Minibinder design against a phage Cro/CI transcriptional regulator

An isoleucine near the target's C-terminus stands out at this site, offering a binder both a greasy side chain and an accessible backbone. The target is a phage Cro/CI transcriptional regulator from Bacilli, possibly just one domain of it, and the binder is a 66-residue helical miniprotein. All structures and outcomes here are predicted by a model, not measured in an experiment.

Target sequence: MFDVSDIVAWFLIDNKAHRRTDNFVEPLTQMKLHKLLYYAQGVSLAAFDEPLFNNEILAWKHGPVVREIYDKYRGQTELNEEISEQTKEKCELVCQNEQACAVLEAVTQVYGNMSAWDLREQTHQEDPWKESYVVNGSEVIPQDLIADYFKREILVG

Starting binder: RSAYERLSSNASREEKRDRLLSIIETQGRRYVERFGGDGADRERAEREMREMVERARPRVLLQFER

Backbone model:
Amino acid sequence: MFDVSDIVAWFLIDNKAHRRTDNFVEPLTQMKLHKLLYYAQGVSLAAFDEPLFNNEILAWKHGPVVREIYDKYRGQTELNEEISEQTKEKCELVCQNEQACAVLEAVTQVYGNMSAWDLREQTHQEDPWKESYVVNGSEVIPQDLIADYFKREILVG
Amino acid sequence: RSAYERLSSNASREEKRDRLLSIIETQGRRYVERFGGDGADRERAEREMREMVERARPRVLLQFER
């Protein structure tokens, strides 16, 4: 189980690598990052019975959000930062974990090609967000609710 | 009991792989249901879902063979 900043490091490096080989790959946006973090957590819980990261996920108007990441990137829409040595080290920690890498590859293939808007709309139709969202609130989406939903609706199908 | 559980650990690794592949397929079907429409549009969406699964499968398998 990682800190969410380690998982973000993986997504940033993965996006930058794809952009170097394909001019049509867009920069990762903060809105999309939050949705990918949510789905990565749910996939890990469903497939491995283990959370990917230890940070809480909140139910906001535009879908699930990780507060620590929102605070870090406040005011930024596109995540165009240069990859620091610390970011590389965090990504390497994640890459050494077989299960984490498998989750992140799966999430990238399945959800990474959806727009942030489509991901937002999808989260709005799913029990974890729907049951946790309070207008103008910042309610935590319970990890057990995420796990139960993903096992029931995403894993089993 | 304990020895049985250790043997299940190996099957559990393959089961974890298969769960990830199942999740990939399920999300592809949900995408088709949301955006697929009817007739030719549905066939296109189903083809796109199949192609997504084919791209994802080797990447997932490599993670479990490292």
């Amino acid at each position: 189980m990682f800190d969410v900043s380690d998982i973000v490091a993986w997504f940033l490096i993965d996006n930058k690598a794809h952009r170097r080989t394909d001019n049509f790959v867009e920069p990762l946006t903060q809105m999309k990052l939050h949705k990918l973090l949510y789905y990565a957590q749910g996939v890990s819980l469903a497939a491995f019975d283990e959370p990917l990261f230890n940070n809480e996920i909140l139910a906001w108007k535009h879908g699930p959000v990780v507060r620590e990441i929102y605070d870090k990137y406040r005011g930024q829409t596109e995540l165009n930062e240069e990859i620091s040595e610390q970011t590389k080290e965090k990504c390497e920690l994640v890459c050494q974990n077989e299960q984490a890498c498998a989750v992140l590859e799966a999430v990238t293939q399945v959800y990474g090609n959806m727009s942030a808007w489509d991901l937002r709309e999808q989260t709005h139709q799913e029990d974890p967000w729907k049951e946790s969202y309070v207008v103008n609130g910042s309610e935590v989406i319970p990890q057990d609710l995420i796990a139960d939903y993903f096992k029931r609706e995403i894993l089993v199908g | 009991r304990s020895a049985y559980e250790r043997l299940s650990s190996n099957a559990s690794r393959e089961e974890k792989r298969d769960r990830l592949l199942s999740i990939i397929e399920t999300q592809g079907r949900r995408y088709v249901e949301r955006f697929g429409g009817d007739g030719a549009d549905r066939e296109r969406a189903e083809r796109e879902m199949r192609e997504m699964v084919e791209r994802a499968r080797p990447r997932v398998l490599l993670q479990f063979e490292r």

The binder meets the target mainly through helices 2 and 3. Each candidate is built from, and compared with, the reference, meaning the best design so far. Substitutions always belong to the binder.

1. Arg34Phe, Phe64Tyr and Arg66Tyr. Arg34 lies against target Gln122, Phe64 against target Phe48 and Ala102, and Arg66 grazes target Cys95 and Glu98. The candidate underperforms in silico. The model cannot place it confidently, so its contacts are unknown. One possible cost is the hydroxyl added at position 64, in a nonpolar spot.

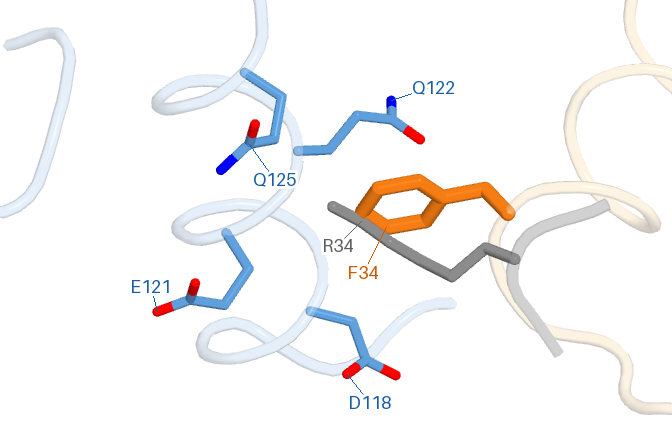
Arg34Phe overlaid on the reference pose near target Asp118, Glu121, Gln122 and Gln125, with the old side chain gray, the new one orange and target residues blue. Here and below, any dashes link polar atoms that lie close in one sampled model; the text goes by what most predictions agree on, which may be fewer bonds.

2. Leu7Trp, Thr26Asn and Gln63Glu. Leu7 has no lasting target contact. Thr26 touches target Ile154 and hydrogen-bonds to its backbone, while Gln63 rests on target Cys101, Ala102 and Glu105. The trio is predicted to boost binding and becomes the reference. Asn26 bonds to the backbones of both Ile154 and Leu155, a plausible gain from its amide, though the effect is not isolated. Trp7 stays off the target, and Glu63 keeps Cys101 and Ala102.

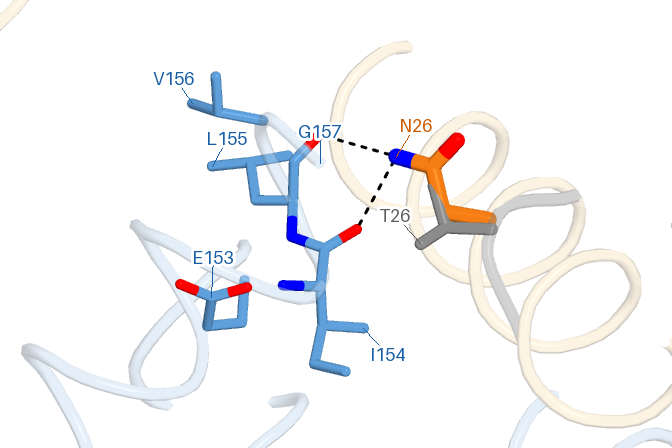
Thr26Asn beside target Glu153 through Gly157.

3. Gln27Ile and Arg59Leu. Gln27 touches target Val110 and Tyr111 and hydrogen-bonds to Gln122, and Arg59 forms a salt bridge with target Glu105. This candidate is expected to be a stronger binder, and both substitutions carry forward. Ile27 adds Ile154 to its contacts with Val110 and Tyr111, while Leu59 lies along Glu105 and Gln109. Better nonpolar packing seems to outweigh the lost polar interactions.

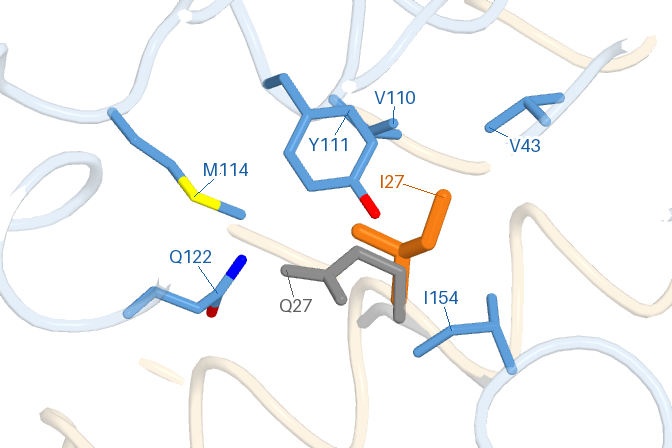
Gln27Ile among target Val110, Tyr111, Gln122 and Ile154.

4. Arg19Met, Ile23Val and Tyr31Phe. Arg19 rests on target Ala47 and Leu155 and hydrogen-bonds to the Ala47 backbone. Ile23 nestles among target Val43, Ala46, Ala47, Ile154 and Leu155. Tyr31 touches target Met114 and hydrogen-bonds to Asp118. By the model, the candidate is far less likely to bind. No reliable pose emerges. Removing hydrogen-bonding groups while shrinking a central side chain may simply take away too much.

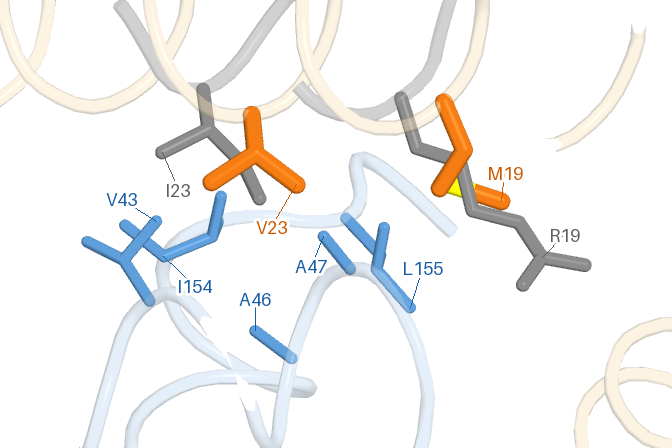
Ile23Val and Arg19Met with target Val43, Ala46, Ala47, Ile154 and Leu155.

5. Ile27Val and Tyr31Glu. Ile27 spans target Val110, Tyr111 and Ile154, and Tyr31 leans on target Met114 and Asp118, hydrogen-bonding to the latter. The pair is predicted to diminish binding sharply. The binder's placement becomes uncertain. Valine has less reach, and glutamate would bring a negative charge near Asp118, so either could be responsible.

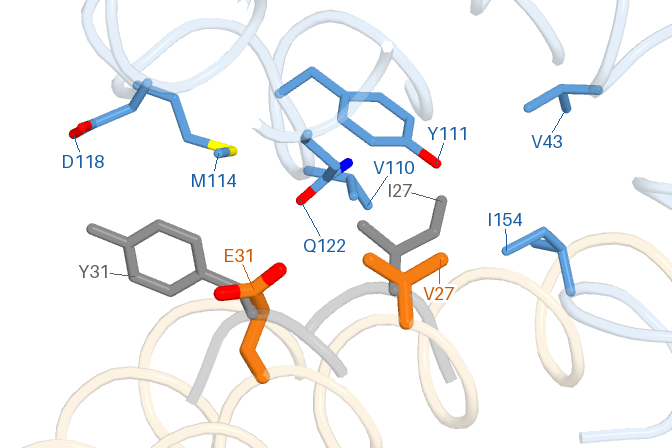
Ile27Val and Tyr31Glu near target Val110, Tyr111, Met114, Asp118 and Ile154.

6. Asn26Thr, Leu59Arg and Glu63Ala. Asn26 bonds to the target backbone at Ile154 and Leu155, Leu59 covers target Glu105 and Gln109, and Glu63 sits on target Cys101 and Ala102, close to the like-charged Glu105. A much weaker binder is expected. Thr26 still touches Ile154 but makes neither hydrogen bond, whereas Arg59 and Ala63 keep the same packing partners. That points toward position 26, without proving it.

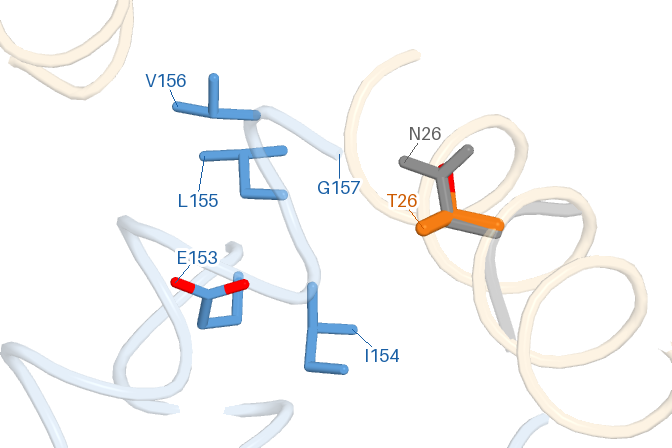
Asn26Thr alongside target Glu153, Ile154, Leu155 and Val156.

7. Ser9Asp, Arg30Ala and Phe64Tyr. Ser9 brushes target Asp49. Arg30 pairs with target Glu153, hydrogen-bonds to Tyr149 and touches Ile154, while Phe64 contacts target Phe48 and Ala102. In silico, the candidate underperforms badly. The model settles on no dependable arrangement. Alanine cannot form the salt bridge, Asp9 could repel Asp49, and Tyr64 again adds polarity to a greasy contact.

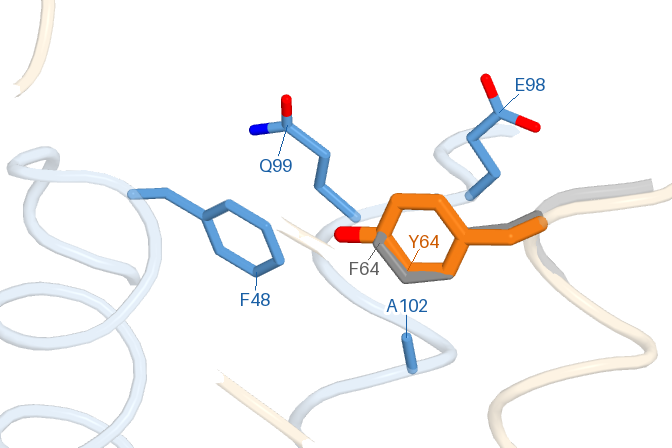
Phe64Tyr next to target Phe48, Glu98, Gln99 and Ala102.

8. Arg19Lys and Arg29Met. Arg19 lies over target Ala47 and Leu155 and bonds to the Ala47 backbone, while Arg29 bonds to the backbone of target Gly157. Predicted binding is greatly diminished. No pose is trustworthy enough to inspect. Lysine keeps the charge at position 19 but may not reproduce the reach and geometry of a guanidinium group, and Met29 gives up a hydrogen-bond donor.

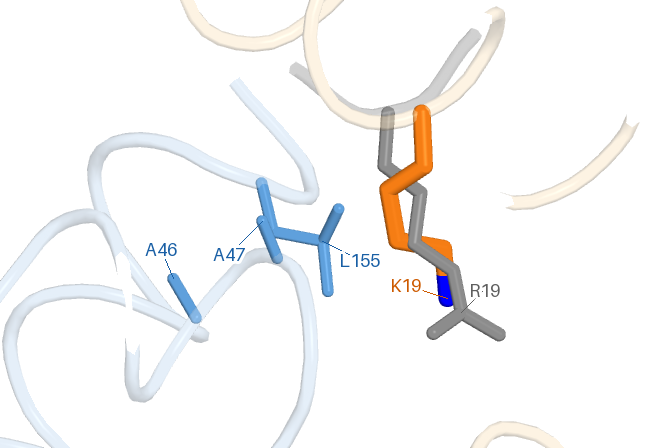
Arg19Lys by target Ala46, Ala47 and Leu155.

9. Arg19Met and Ile23Leu. These residues sit a turn apart and share target Ala47 and Leu155, with Ile23 also reaching Val43, Ala46 and Ile154. The model finds this candidate much less likely to bind. Its docking is unresolved. Methionine cannot donate the hydrogen bond to Ala47, and leucine, though the same size as isoleucine, branches differently and may fit poorly.

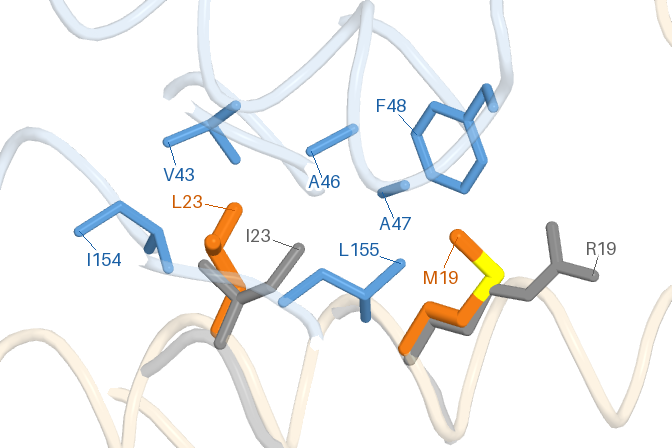
Ile23Leu and Arg19Met, overlaid on the reference pose, with target Val43, Ala47, Phe48, Ile154 and Leu155.

10. Arg30Met, Val60Trp and Glu63Ile. Arg30 engages target Tyr149, Glu153 and Ile154. Val60 only skims target Ala102 and Ala106, and Glu63 touches target Cys101 and Ala102. The set underperforms by a wide margin in silico. Without a credible pose, the cause is a guess: Met30 lacks the charge to pair with Glu153, and tryptophan may be too bulky for position 60.

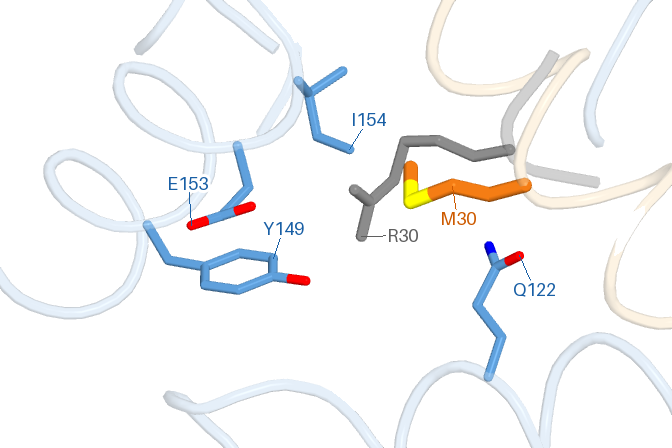
Arg30Met overlaid on the reference pose near target Tyr149, Glu153 and Ile154.

11. Tyr4Phe, Ile23Val and Arg30Ala. Tyr4 rests on target Lys151, Ile23 fills the hollow lined by target Val43, Ala47 and Leu155, and Arg30 holds target Tyr149 and Glu153. The result is expected to be a far weaker binder. Val23 no longer reaches Val43, and Ala30 merely grazes Ile154. Binder Arg19 and Asn26 also each lose a backbone bond, suggesting that helix 2 sits less well. Phe4 picks up Asp49 and Leu155, apparently to little avail.

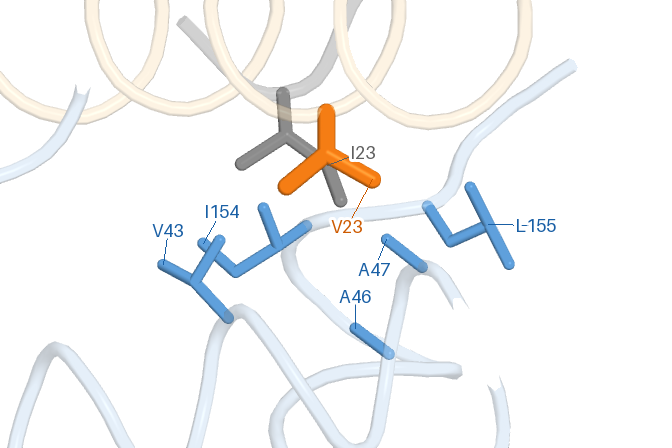
Ile23Val amid target Val43, Ala46, Ala47, Ile154 and Leu155.

12. Ser22Arg and Arg30Lys. Ser22 has only glancing contact with target Leu155, while Arg30 bonds to target Tyr149, pairs with Glu153 and touches Ile154. This candidate outperforms the reference in silico and replaces it. Arg22 reaches the backbones of Leu155 and Val156. Lys30 gives up Tyr149 but retains the salt bridge and adds a bond to the Glu153 backbone. Both plausibly help fasten the target's C-terminal end, and position 30 appears to need a positive charge more than arginine itself.

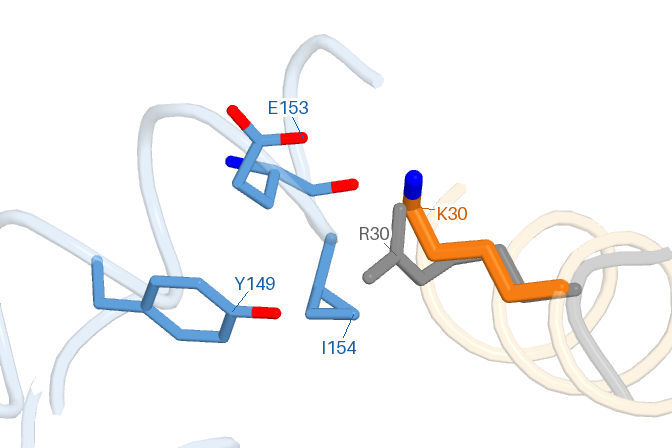
Arg30Lys with target Tyr149, Glu153 and Ile154.

13. Ile24Val, Gly37Pro and Leu62Ala. Ile24 touches target Ala106, while Gly37, in a loop, and Leu62, in helix 3, make no consistent contact. A large boost in binding is predicted, and all three enter the reference. Val24 lightly touches Ala106 and Val110, and the other two remain off the target. Binder Arg34 gains a backbone bond to target Asp118 as Tyr31 lets go of that residue. The contacts do not explain so large a gain, though proline may stiffen the loop.

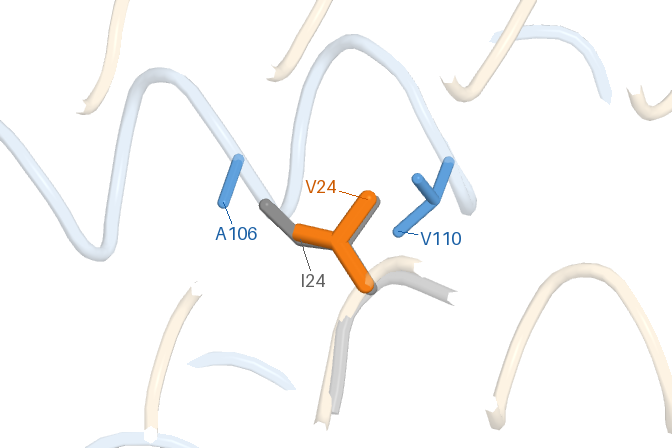
Ile24Val facing target Ala106 and Val110.

14. Glu5Ala and Met49Arg. Neither binder residue has a steady partner on the target. Predicted binding is essentially unchanged, so the reference stays. The new side chains do not engage the target either, which fits the neutral result, although binder Arg34 loses its salt bridge to target Asp118.

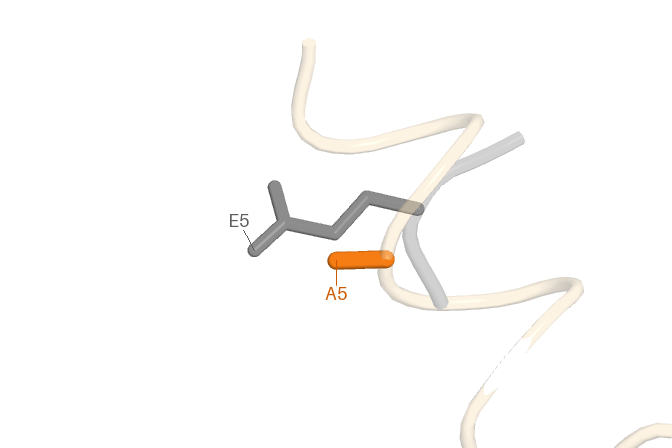
Glu5Ala, with no target residue near enough to draw.

15. Ile27Val and Phe35Gln. Ile27 contacts target Val110, Tyr111 and Ile154, and Phe35 lies on target Met114 and Asp118. Binding becomes far less likely, by the model. Val27 falls short of Ile154, Gln35 leaves the surface, and binder Arg19 and Arg34 lose their backbone bonds. Lost nonpolar coverage is the likely cause, but its division between the two positions is unknown.

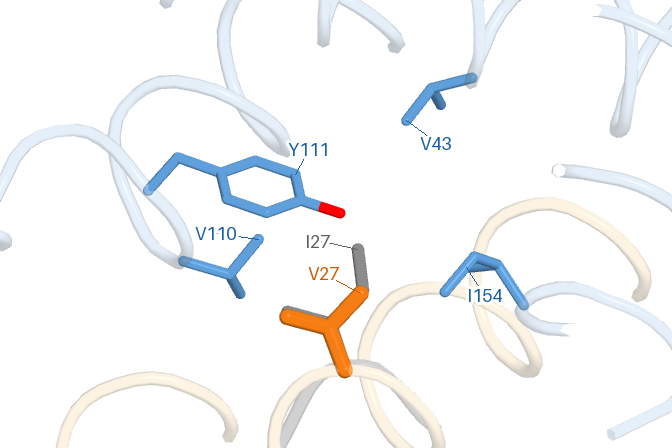
Ile27Val near target Val43, Val110, Tyr111 and Ile154.

16. Glu5Ala, Met49Arg and Pro58Ala. None of the original residues touches the target steadily. This candidate is expected to be a weaker binder. The replacements make no contacts either, but binder Tyr4 slips off target Lys151 and Arg34 loses its bond to the Asp118 backbone. Pro58Ala is the only difference from candidate 14, so it probably accounts for the drop, perhaps by altering the shape of helix 3.

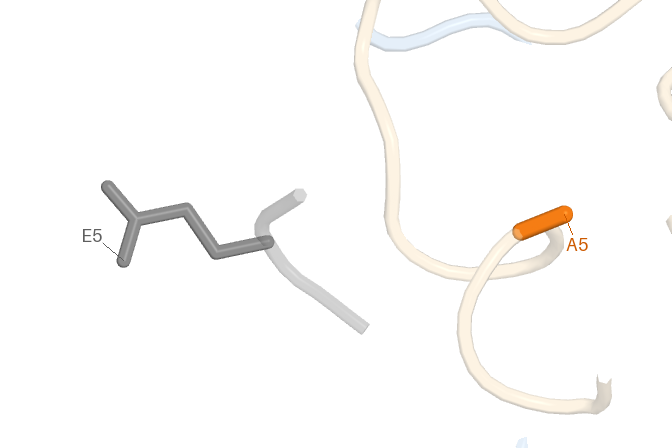
Glu5Ala, with the reference binder overlaid on the candidate's pose and no target residue in range.

The best design overall is candidate 13, which far outperforms the starting binder in silico and has a confidently modelled interface. It carries Leu7Trp, Ser22Arg, Ile24Val, Thr26Asn, Gln27Ile, Arg30Lys, Gly37Pro, Arg59Leu, Leu62Ala and Gln63Glu.

Final binder: RSAYERWSSNASREEKRDRLLRIVENIGRKYVERFGPDGADRERAEREMREMVERARPLVLAEFER

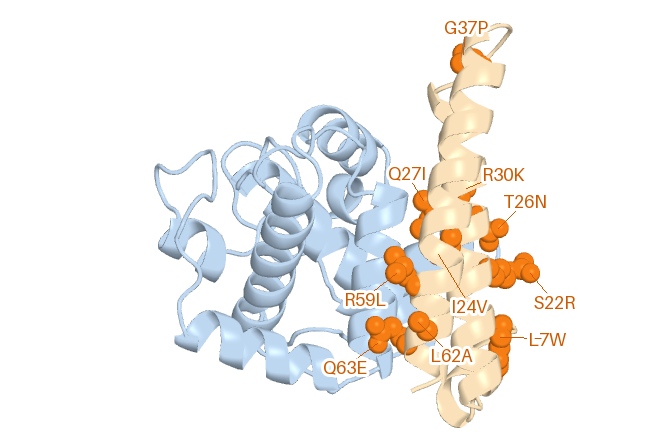
The final complex, with the target pale blue, the binder pale orange and side chains that differ from the start as orange spheres.

For this target, the predictions favor a helix with a nonpolar center and polar anchors around it. Binder Ile23 and Ile27 form that center, covering target Val43, Ala47, Val110, Tyr111, Ile154 and Leu155. Binder Arg19 bonds to the target backbone at Ala47, while Arg22, Asn26 and Lys30 follow it from Glu153 to Val156, with a positive charge at position 30 meeting Glu153. At the flanks, the favored design places Phe35 on target Met114, Arg34 at Asp118, Leu59 along Glu105 and Gln109, and Phe64 on Phe48.

The predictions argue against shortening either central isoleucine, reshaping Ile23, replacing Arg19, neutralizing position 30, or making positions 35 and 64 more polar. Pro58 also seems worth keeping, despite lying off the interface. Most of these preferences come from substitutions made together, so the overall pattern is firmer than the case for any single residue.